# Reshaping a nanobody's contacts with Gar1

The target was the H/ACA RNA-protein complex protein Gar1, from a Candidatus Bathyarchaeota archaeon.

Target sequence: MNRKGVVENLIGSRIAVVKLEGLVGIGSLVLNRARKPVGNVADIIGPVKEPYAVVVLKKDGRDVKKGDMLFFKPRKG

Starting nanobody, numbered sequentially along the chain: EVQLVESGGGLVQAGGSLRLSCVASGIPNDFFEYAWYRQPPGNERDWVATIVYWTIVRADSVKGRFTVSRDNAKNTLYLQMNSLEPEDTATYYCWDEARAIWGQGTLVTVSS

Predicted complex (target, then binder):
């Protein structure tokens, strides 16, 4: 149930690379600490023991920075 | 000094294809954290695609039509654009995340 991770890098204005505490599904909704949507998971990369989410940020996602904790909402299937 | 130079732009009819290049001069580059953006005339820069390590992510508007690849031996990142539409008319830029630099851009004009 630890569906959270820390932003390790930002690439341009629209991509966050998030180090995950546990695996999440592609397409998962991504939330900030205030429980507001900031994007969706586009891919899972990295070794099995150190998974990262590639997150496509909402166009107005300027409030995501390196070191932020992000939260992932589970999806039905 | 490190510079990014985009090329391959030009005039093309709707439905056509172009391949853009981004050459990173001055250093060998693995293109691990790069992006393509475009700026339509009179509009803001808009995200097109990102390559992050081994993953390519594209904006929904270009999904299925554009692809990104790299040739590290030629120190070049590519944007292959197929099924071009007039809405794809823009100056296309590559972005190097590690160095926080933009290229100077290459103009693509898609005529109907």

Every structure and binding effect here was predicted by computation, and none was measured.

## Leucine in place of Glu33, tyrosine in place of Glu97

We began with the nanobody's Glu33, in CDR1, and Glu97, in CDR3. Both lay against target Ile11, with Glu33 hydrogen-bonding to target Asn9 and Glu97 to the backbone of target Gly12. The predicted verdict on this pair was a loss, so the starting design remained the parent sequence. No reliable pose emerged, perhaps because both carboxylates had been anchoring the loops.

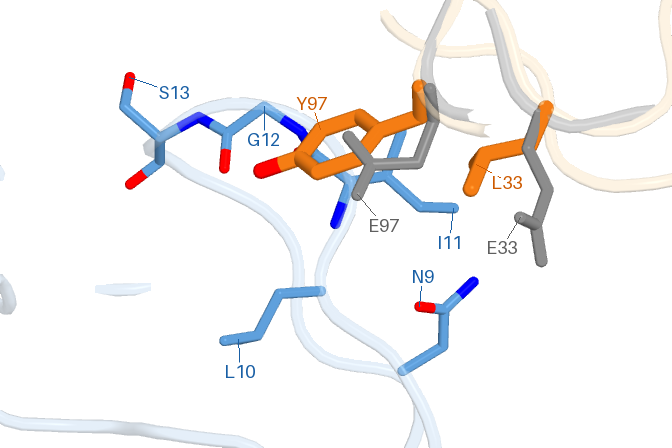
Leu33 and Tyr97 on the parent's pose near target Asn9, Ile11 and Gly12, with old side chains gray, new ones orange and target residues blue. The close-ups each come from a single predicted structure, whose polar contacts are dashed; some don't hold up in repeat predictions, and the text doesn't count them.

## Lysine in place of Glu33, tyrosine in place of Val57

This trial reversed the charge beside target Asn9 and enlarged CDR2's Val57, which rested on target Ile15 and Ala42. On this prediction, binding would be much weaker. The model could not place the variant. Lysine cannot accept a hydrogen bond as glutamate does, and tyrosine may have been too bulky.

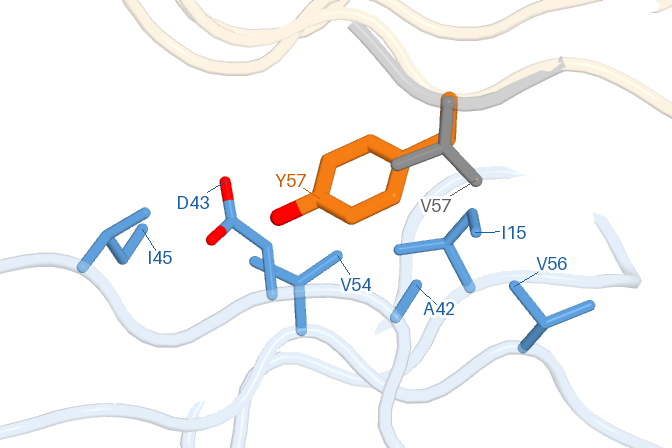
Tyr57 on the parent's pose near target Ile15 and Ala42.

## Valine in place of Tyr53, tyrosine in place of Glu97

Tyr53, in CDR2, only grazed target Ile45, while Glu97 met target Ile11 and Gly12. The model indicated impaired binding and offered no trustworthy pose. Tyrosine at 97 had now featured in both this loss and the first, though never alone.

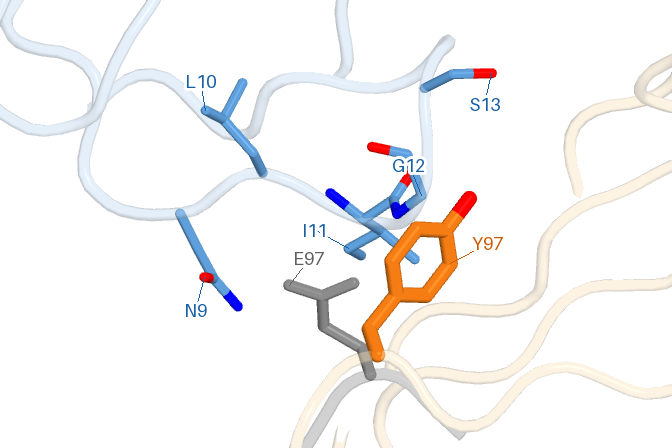
Tyr97 on the parent's pose near target Ile11 and Gly12.

## Leucine in place of Glu33, phenylalanine in place of Glu97

Here both glutamates flanking target Ile11 became purely hydrophobic. The computed verdict was a loss, with the binding mode unresolved. Although such side chains generally suit an isoleucine, they could not reproduce the hydrogen bonds to target Asn9 and Gly12.

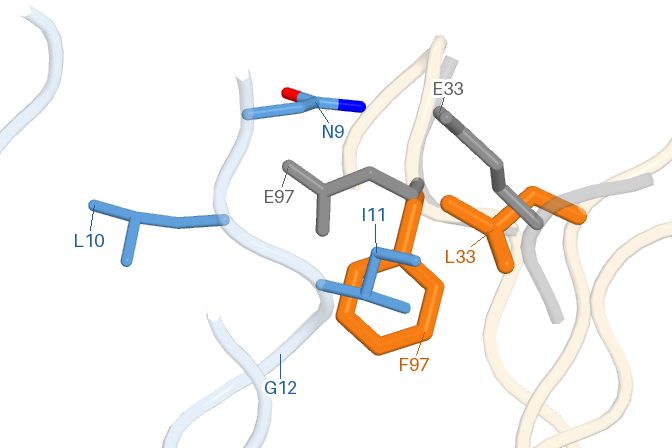
Leu33 and Phe97 on the parent's pose around target Ile11.

## Tyrosine in place of Glu33, valine in place of Glu97

Next, the ring went to the position facing target Asn9, and the aliphatic residue to the one facing target Gly12. This arrangement was predicted to weaken binding. No dependable pose was found, and as valine is modest in size, bulk at 97 seemed an incomplete explanation.

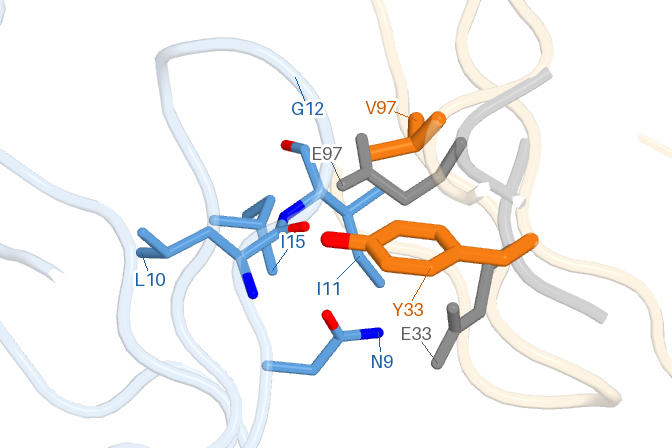
Tyr33 and Val97 on the parent's pose near target Asn9, Ile11 and Gly12.

## Methionine in place of Tyr34 and of Glu97

Tyr34, in CDR1, had no persistent target contact, whereas Glu97 bonded to the backbone of target Gly12. The model's answer for the methionines was impaired binding, without a settled pose. Methionine has roughly glutamate's reach but is a poor hydrogen-bond acceptor, which may have mattered.

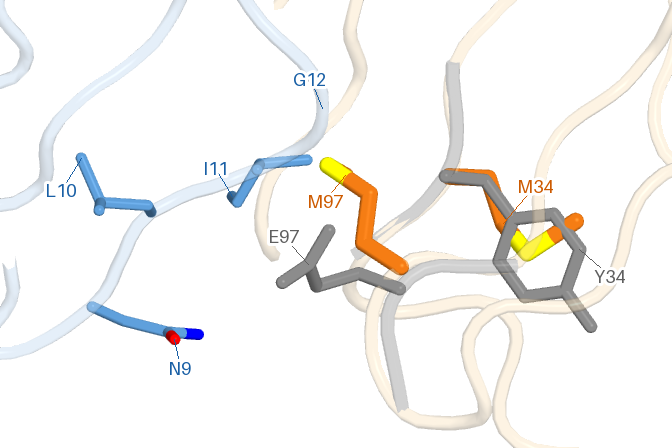
Met34 and Met97 on the parent's pose near target Ile11 and Gly12.

## Tryptophan in place of Tyr34, serine in place of Tyr53

Both tyrosines were peripheral, with only Tyr53 brushing target Ile45. The predicted verdict was a loss, and the variant's placement was uncertain. The contacts did not explain this; the tyrosines may have supported the nanobody's own loops.

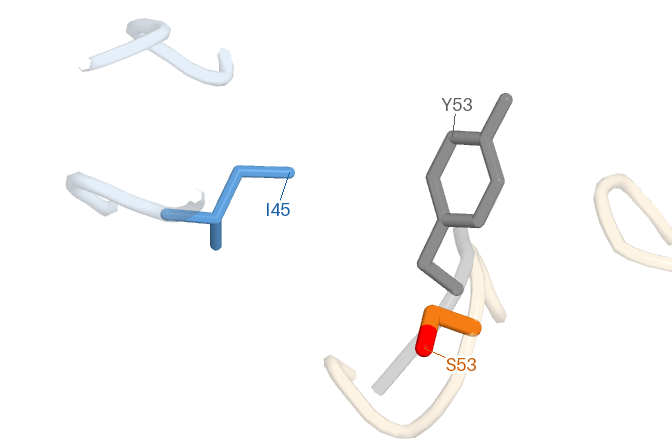
Ser53 on the parent's pose near target Ile45.

## Histidine in place of Trp95, glycine in place of Glu97

In CDR3, Trp95 scarcely reached target Gly12, while Glu97 bonded to that residue's backbone and lay against target Ile11. On this prediction, the pair would make binding stronger, and the variant became the parent sequence.

Look at how the roles shifted. His95 now packed against target Ile11 and hydrogen-bonded to the backbone of target Gly12, much as Glu97 had, while Gly97 bonded to target Asn9 through its own backbone. Framework Tyr37 gave up one hydrogen bond to target Ser13, but gained bonds to the backbone of target Ile11 and Arg14 and packing against Gly12. The nanobody's Val52 left target Ile11, and Val57 left target Ile15.

Smaller residues plausibly let the target's loop settle closer. Unlike the earlier replacements of Glu97, this one came with a neighbor that took over its hydrogen bond. Neither substitution could be credited alone.

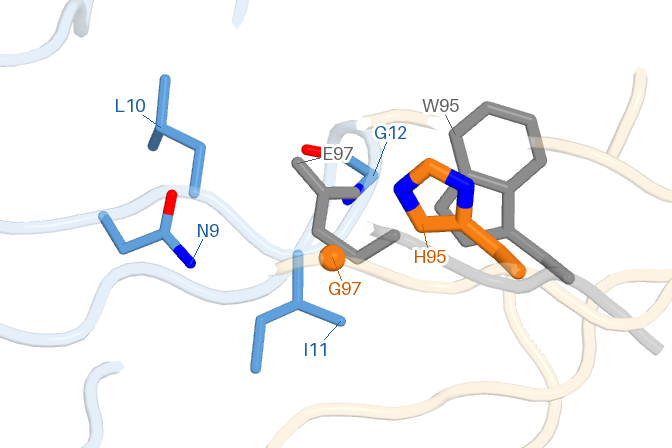
His95 and Gly97 beside target Asn9, Ile11 and Gly12.

## Methionine in place of Tyr34, phenylalanine in place of Val57

In the new parent sequence, Tyr34 grazed target Ile11 and Val57 rested on target Ala42. The model reported severely impaired binding and no credible pose. Like tyrosine before it, phenylalanine may have overfilled position 57, although Met34 could have contributed.

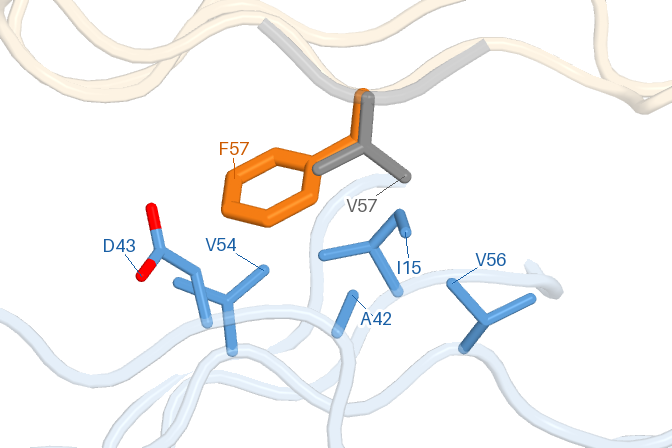
Phe57 on the parent's pose near target Ile15 and Ala42.

## Tyrosine in place of Glu33, arginine in place of Tyr34

Glu33 still bonded to target Asn9, and both it and, faintly, Tyr34 touched target Ile11. The computed verdict was a large loss, with no reliable geometry. Removing an acid and adding a base may have left CDR1 poorly matched to this positively charged target.

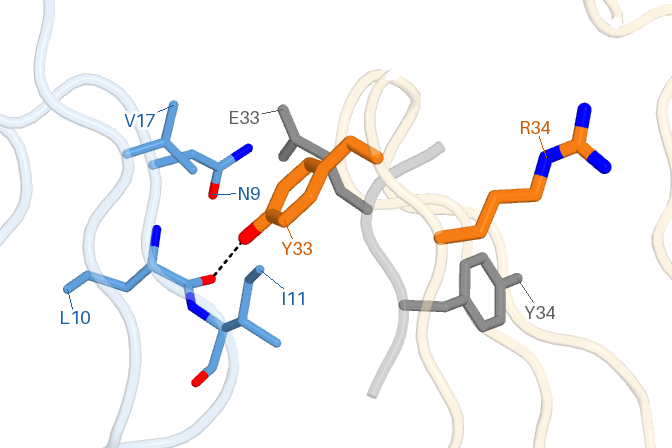
Tyr33 and Arg34 near target Asn9 and Ile11.

## Tryptophan in place of Tyr34, alanine in place of Thr55

Tyr34 lightly touched target Ile11, while CDR2's Thr55 packed against and hydrogen-bonded to target Asp43. These substitutions were predicted to make binding far weaker. The pose was undetermined. Alanine lacks the hydroxyl that suited the aspartate, but Trp34 had also appeared in an earlier loss.

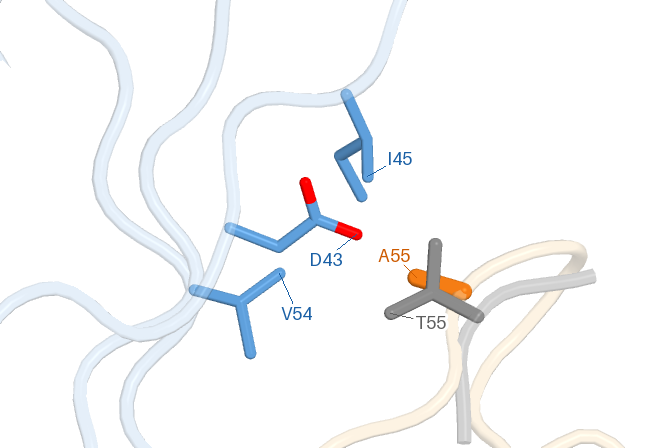
Ala55 near target Asp43 and Ile45.

## Tyrosine in place of Glu33, glutamine in place of Thr50

Thr50, in CDR2, sat against target Ile11 and Ile15, and Glu33 met target Asn9 and Ile11. The model pointed to greatly impaired binding and could not position the nanobody. A long polar amide probably fitted badly against the isoleucines, on top of losing the glutamate.

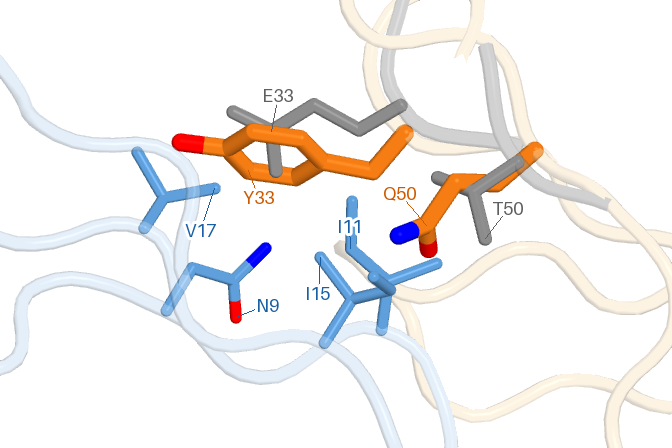
Tyr33 and Gln50 on the parent's pose near target Asn9, Ile11 and Ile15.

## Leucine in place of Glu33, phenylalanine in place of Gly97

Both original residues hydrogen-bonded to target Asn9, Glu33 presumably through its side chain and Gly97 through its backbone. The predicted verdict was a heavy loss, without a convincing pose. Leucine could not offer glutamate's bond, and a ring at 97 may have prevented the backbone's close approach.

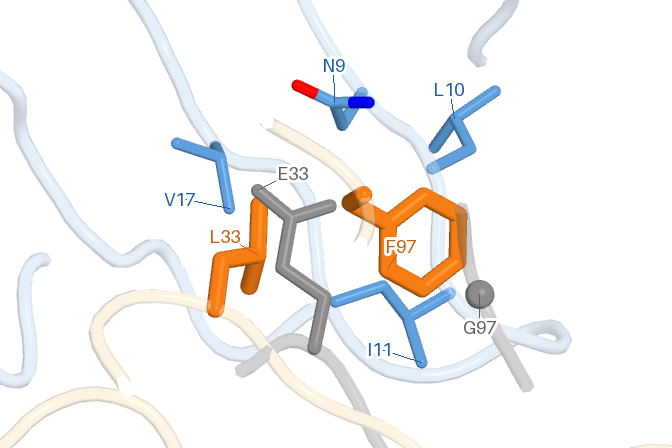
Leu33 and Phe97 near target Asn9 and Ile11.

## Aspartate in place of Glu33, tryptophan in place of Tyr34

This trial shortened the acid facing target Asn9 and enlarged the ring skimming target Ile11. On this prediction, binding would be much weaker. No pose was trustworthy. Keeping the charge had not sufficed, so either glutamate's reach mattered or tryptophan was disruptive, or both.

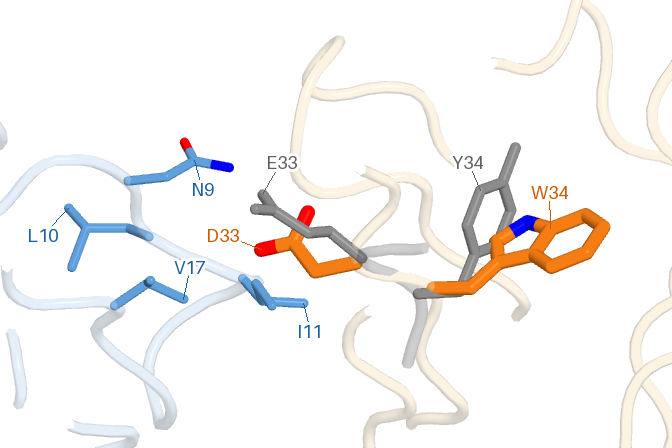
Asp33 and Trp34 on the parent's pose near target Asn9 and Ile11.

## Threonine in place of Glu33, asparagine in place of Ala98

Glu33 contacted target Asn9 and Ile11, whereas CDR3's Ala98 only brushed target Asn9. The model returned sharply impaired binding, with no clear placement. Threonine can form hydrogen bonds but may have been too short, and the part played by Asn98 was unclear.

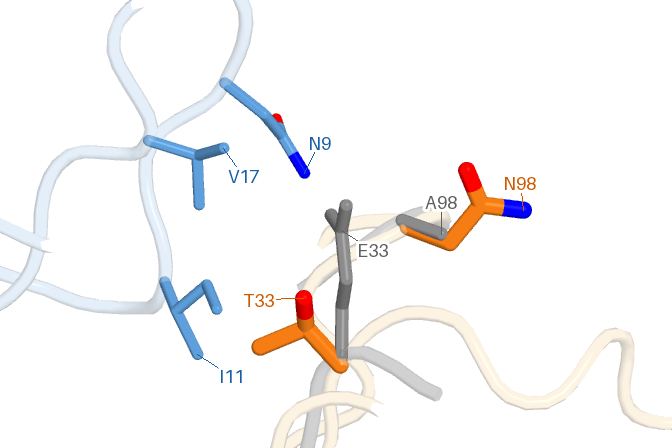
Thr33 and Asn98 on the parent's pose near target Asn9 and Ile11.

## Isoleucine in place of Thr50, threonine in place of Val52

Within CDR2, Thr50 lay against target Ile11 and Ile15, and Val52 against target Ile45 and Val54. The computed verdict was a large loss, and the pose remained in doubt. Thr52 would have brought a hydroxyl to a hydrophobic patch, while isoleucine may have been too large for position 50.

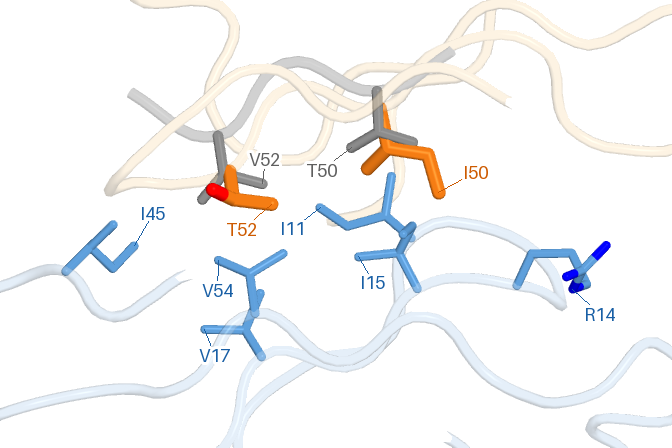
Ile50 and Thr52 on the parent's pose near target Ile11, Ile15, Ile45 and Val54.

## Valine in place of Thr50, lysine in place of Ala98

Again Thr50 was packed against target Ile11 and Ile15, and Ala98 just reached target Asn9. This pair was predicted to make binding stronger, and it was carried forward.

Val50 kept both isoleucine contacts, while Lys98 still only skimmed target Asn9. In the framework, Tyr37 gained packing against target Ile11, and Asp46 gained packing and a salt bridge with target Arg14. In CDR2, Val52 lost its packing against target Val54, Thr55 against Asp43, and Val57 against Ala42.

Valine has threonine's shape with a methyl replacing the hydroxyl, so it plausibly suited the isoleucines without the extra length of glutamine or isoleucine. Still, this trial could not separate its effect from that of Lys98.

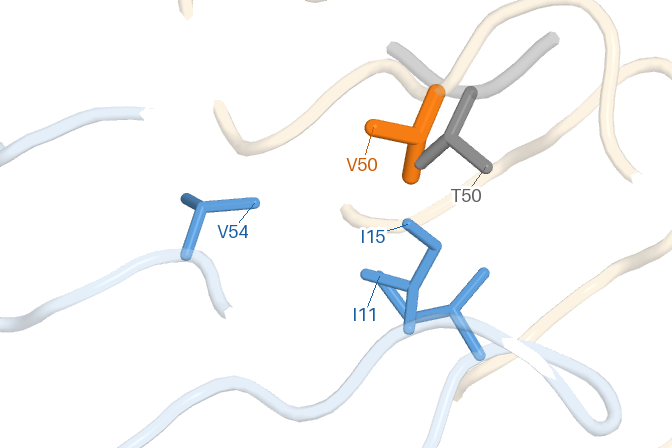
Val50 beside target Ile11, Ile15 and Val54.

## The resulting design and the target's preferences

The best design overall carried valine in place of Thr50, histidine in place of Trp95, glycine in place of Glu97 and lysine in place of Ala98. Its predicted binding was far better than the starting nanobody's, with moderate confidence in the modelled interface.

Final sequence: EVQLVESGGGLVQAGGSLRLSCVASGIPNDFFEYAWYRQPPGNERDWVAVIVYWTIVRADSVKGRFTVSRDNAKNTLYLQMNSLEPEDTATYYCHDGKRAIWGQGTLVTVSS

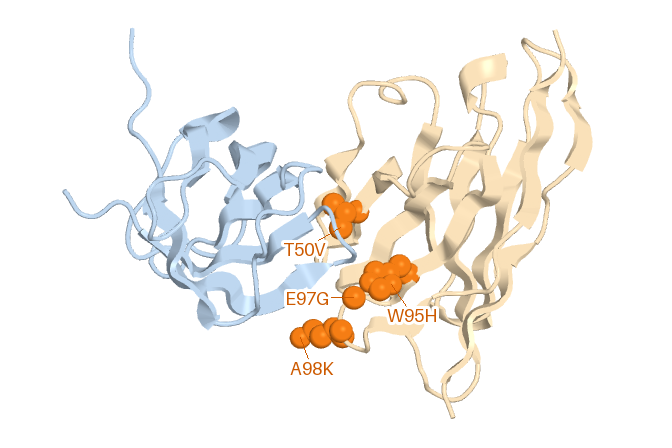
The whole final complex, with the target pale blue, the nanobody pale orange and the substituted side chains as orange spheres.

So what did Gar1 want? The predictions favored close polar contact along the target stretch from Asn9 to Arg14. Glutamate at nanobody position 33 and glycine's backbone at 97 bonded to target Asn9, histidine at 95 bonded to the backbone of target Gly12, and tyrosine at 37 bonded to the backbone of target Ile11, Ser13 and Arg14. The nanobody's Trp102 also packed against target Gly12, and its acidic Asp46 paired with target Arg14 and Lys59.

Alongside, the predictions favored well-fitted hydrophobic side chains: valine at 50 against target Ile11 and Ile15, valine at 52 against target Val17 and Ile45, and tryptophan at 47 over target Arg14, Ile15 and Val56. Compact Thr55 and Val57 met target Ile45 and Asp43, respectively.

They argued against replacing the nanobody's Glu33 or Tyr34, and against aromatic rings at 57 or 97, longer side chains at 50 and a hydroxyl at 52. Because every substitution came with a partner, each of those cautions remained an inference.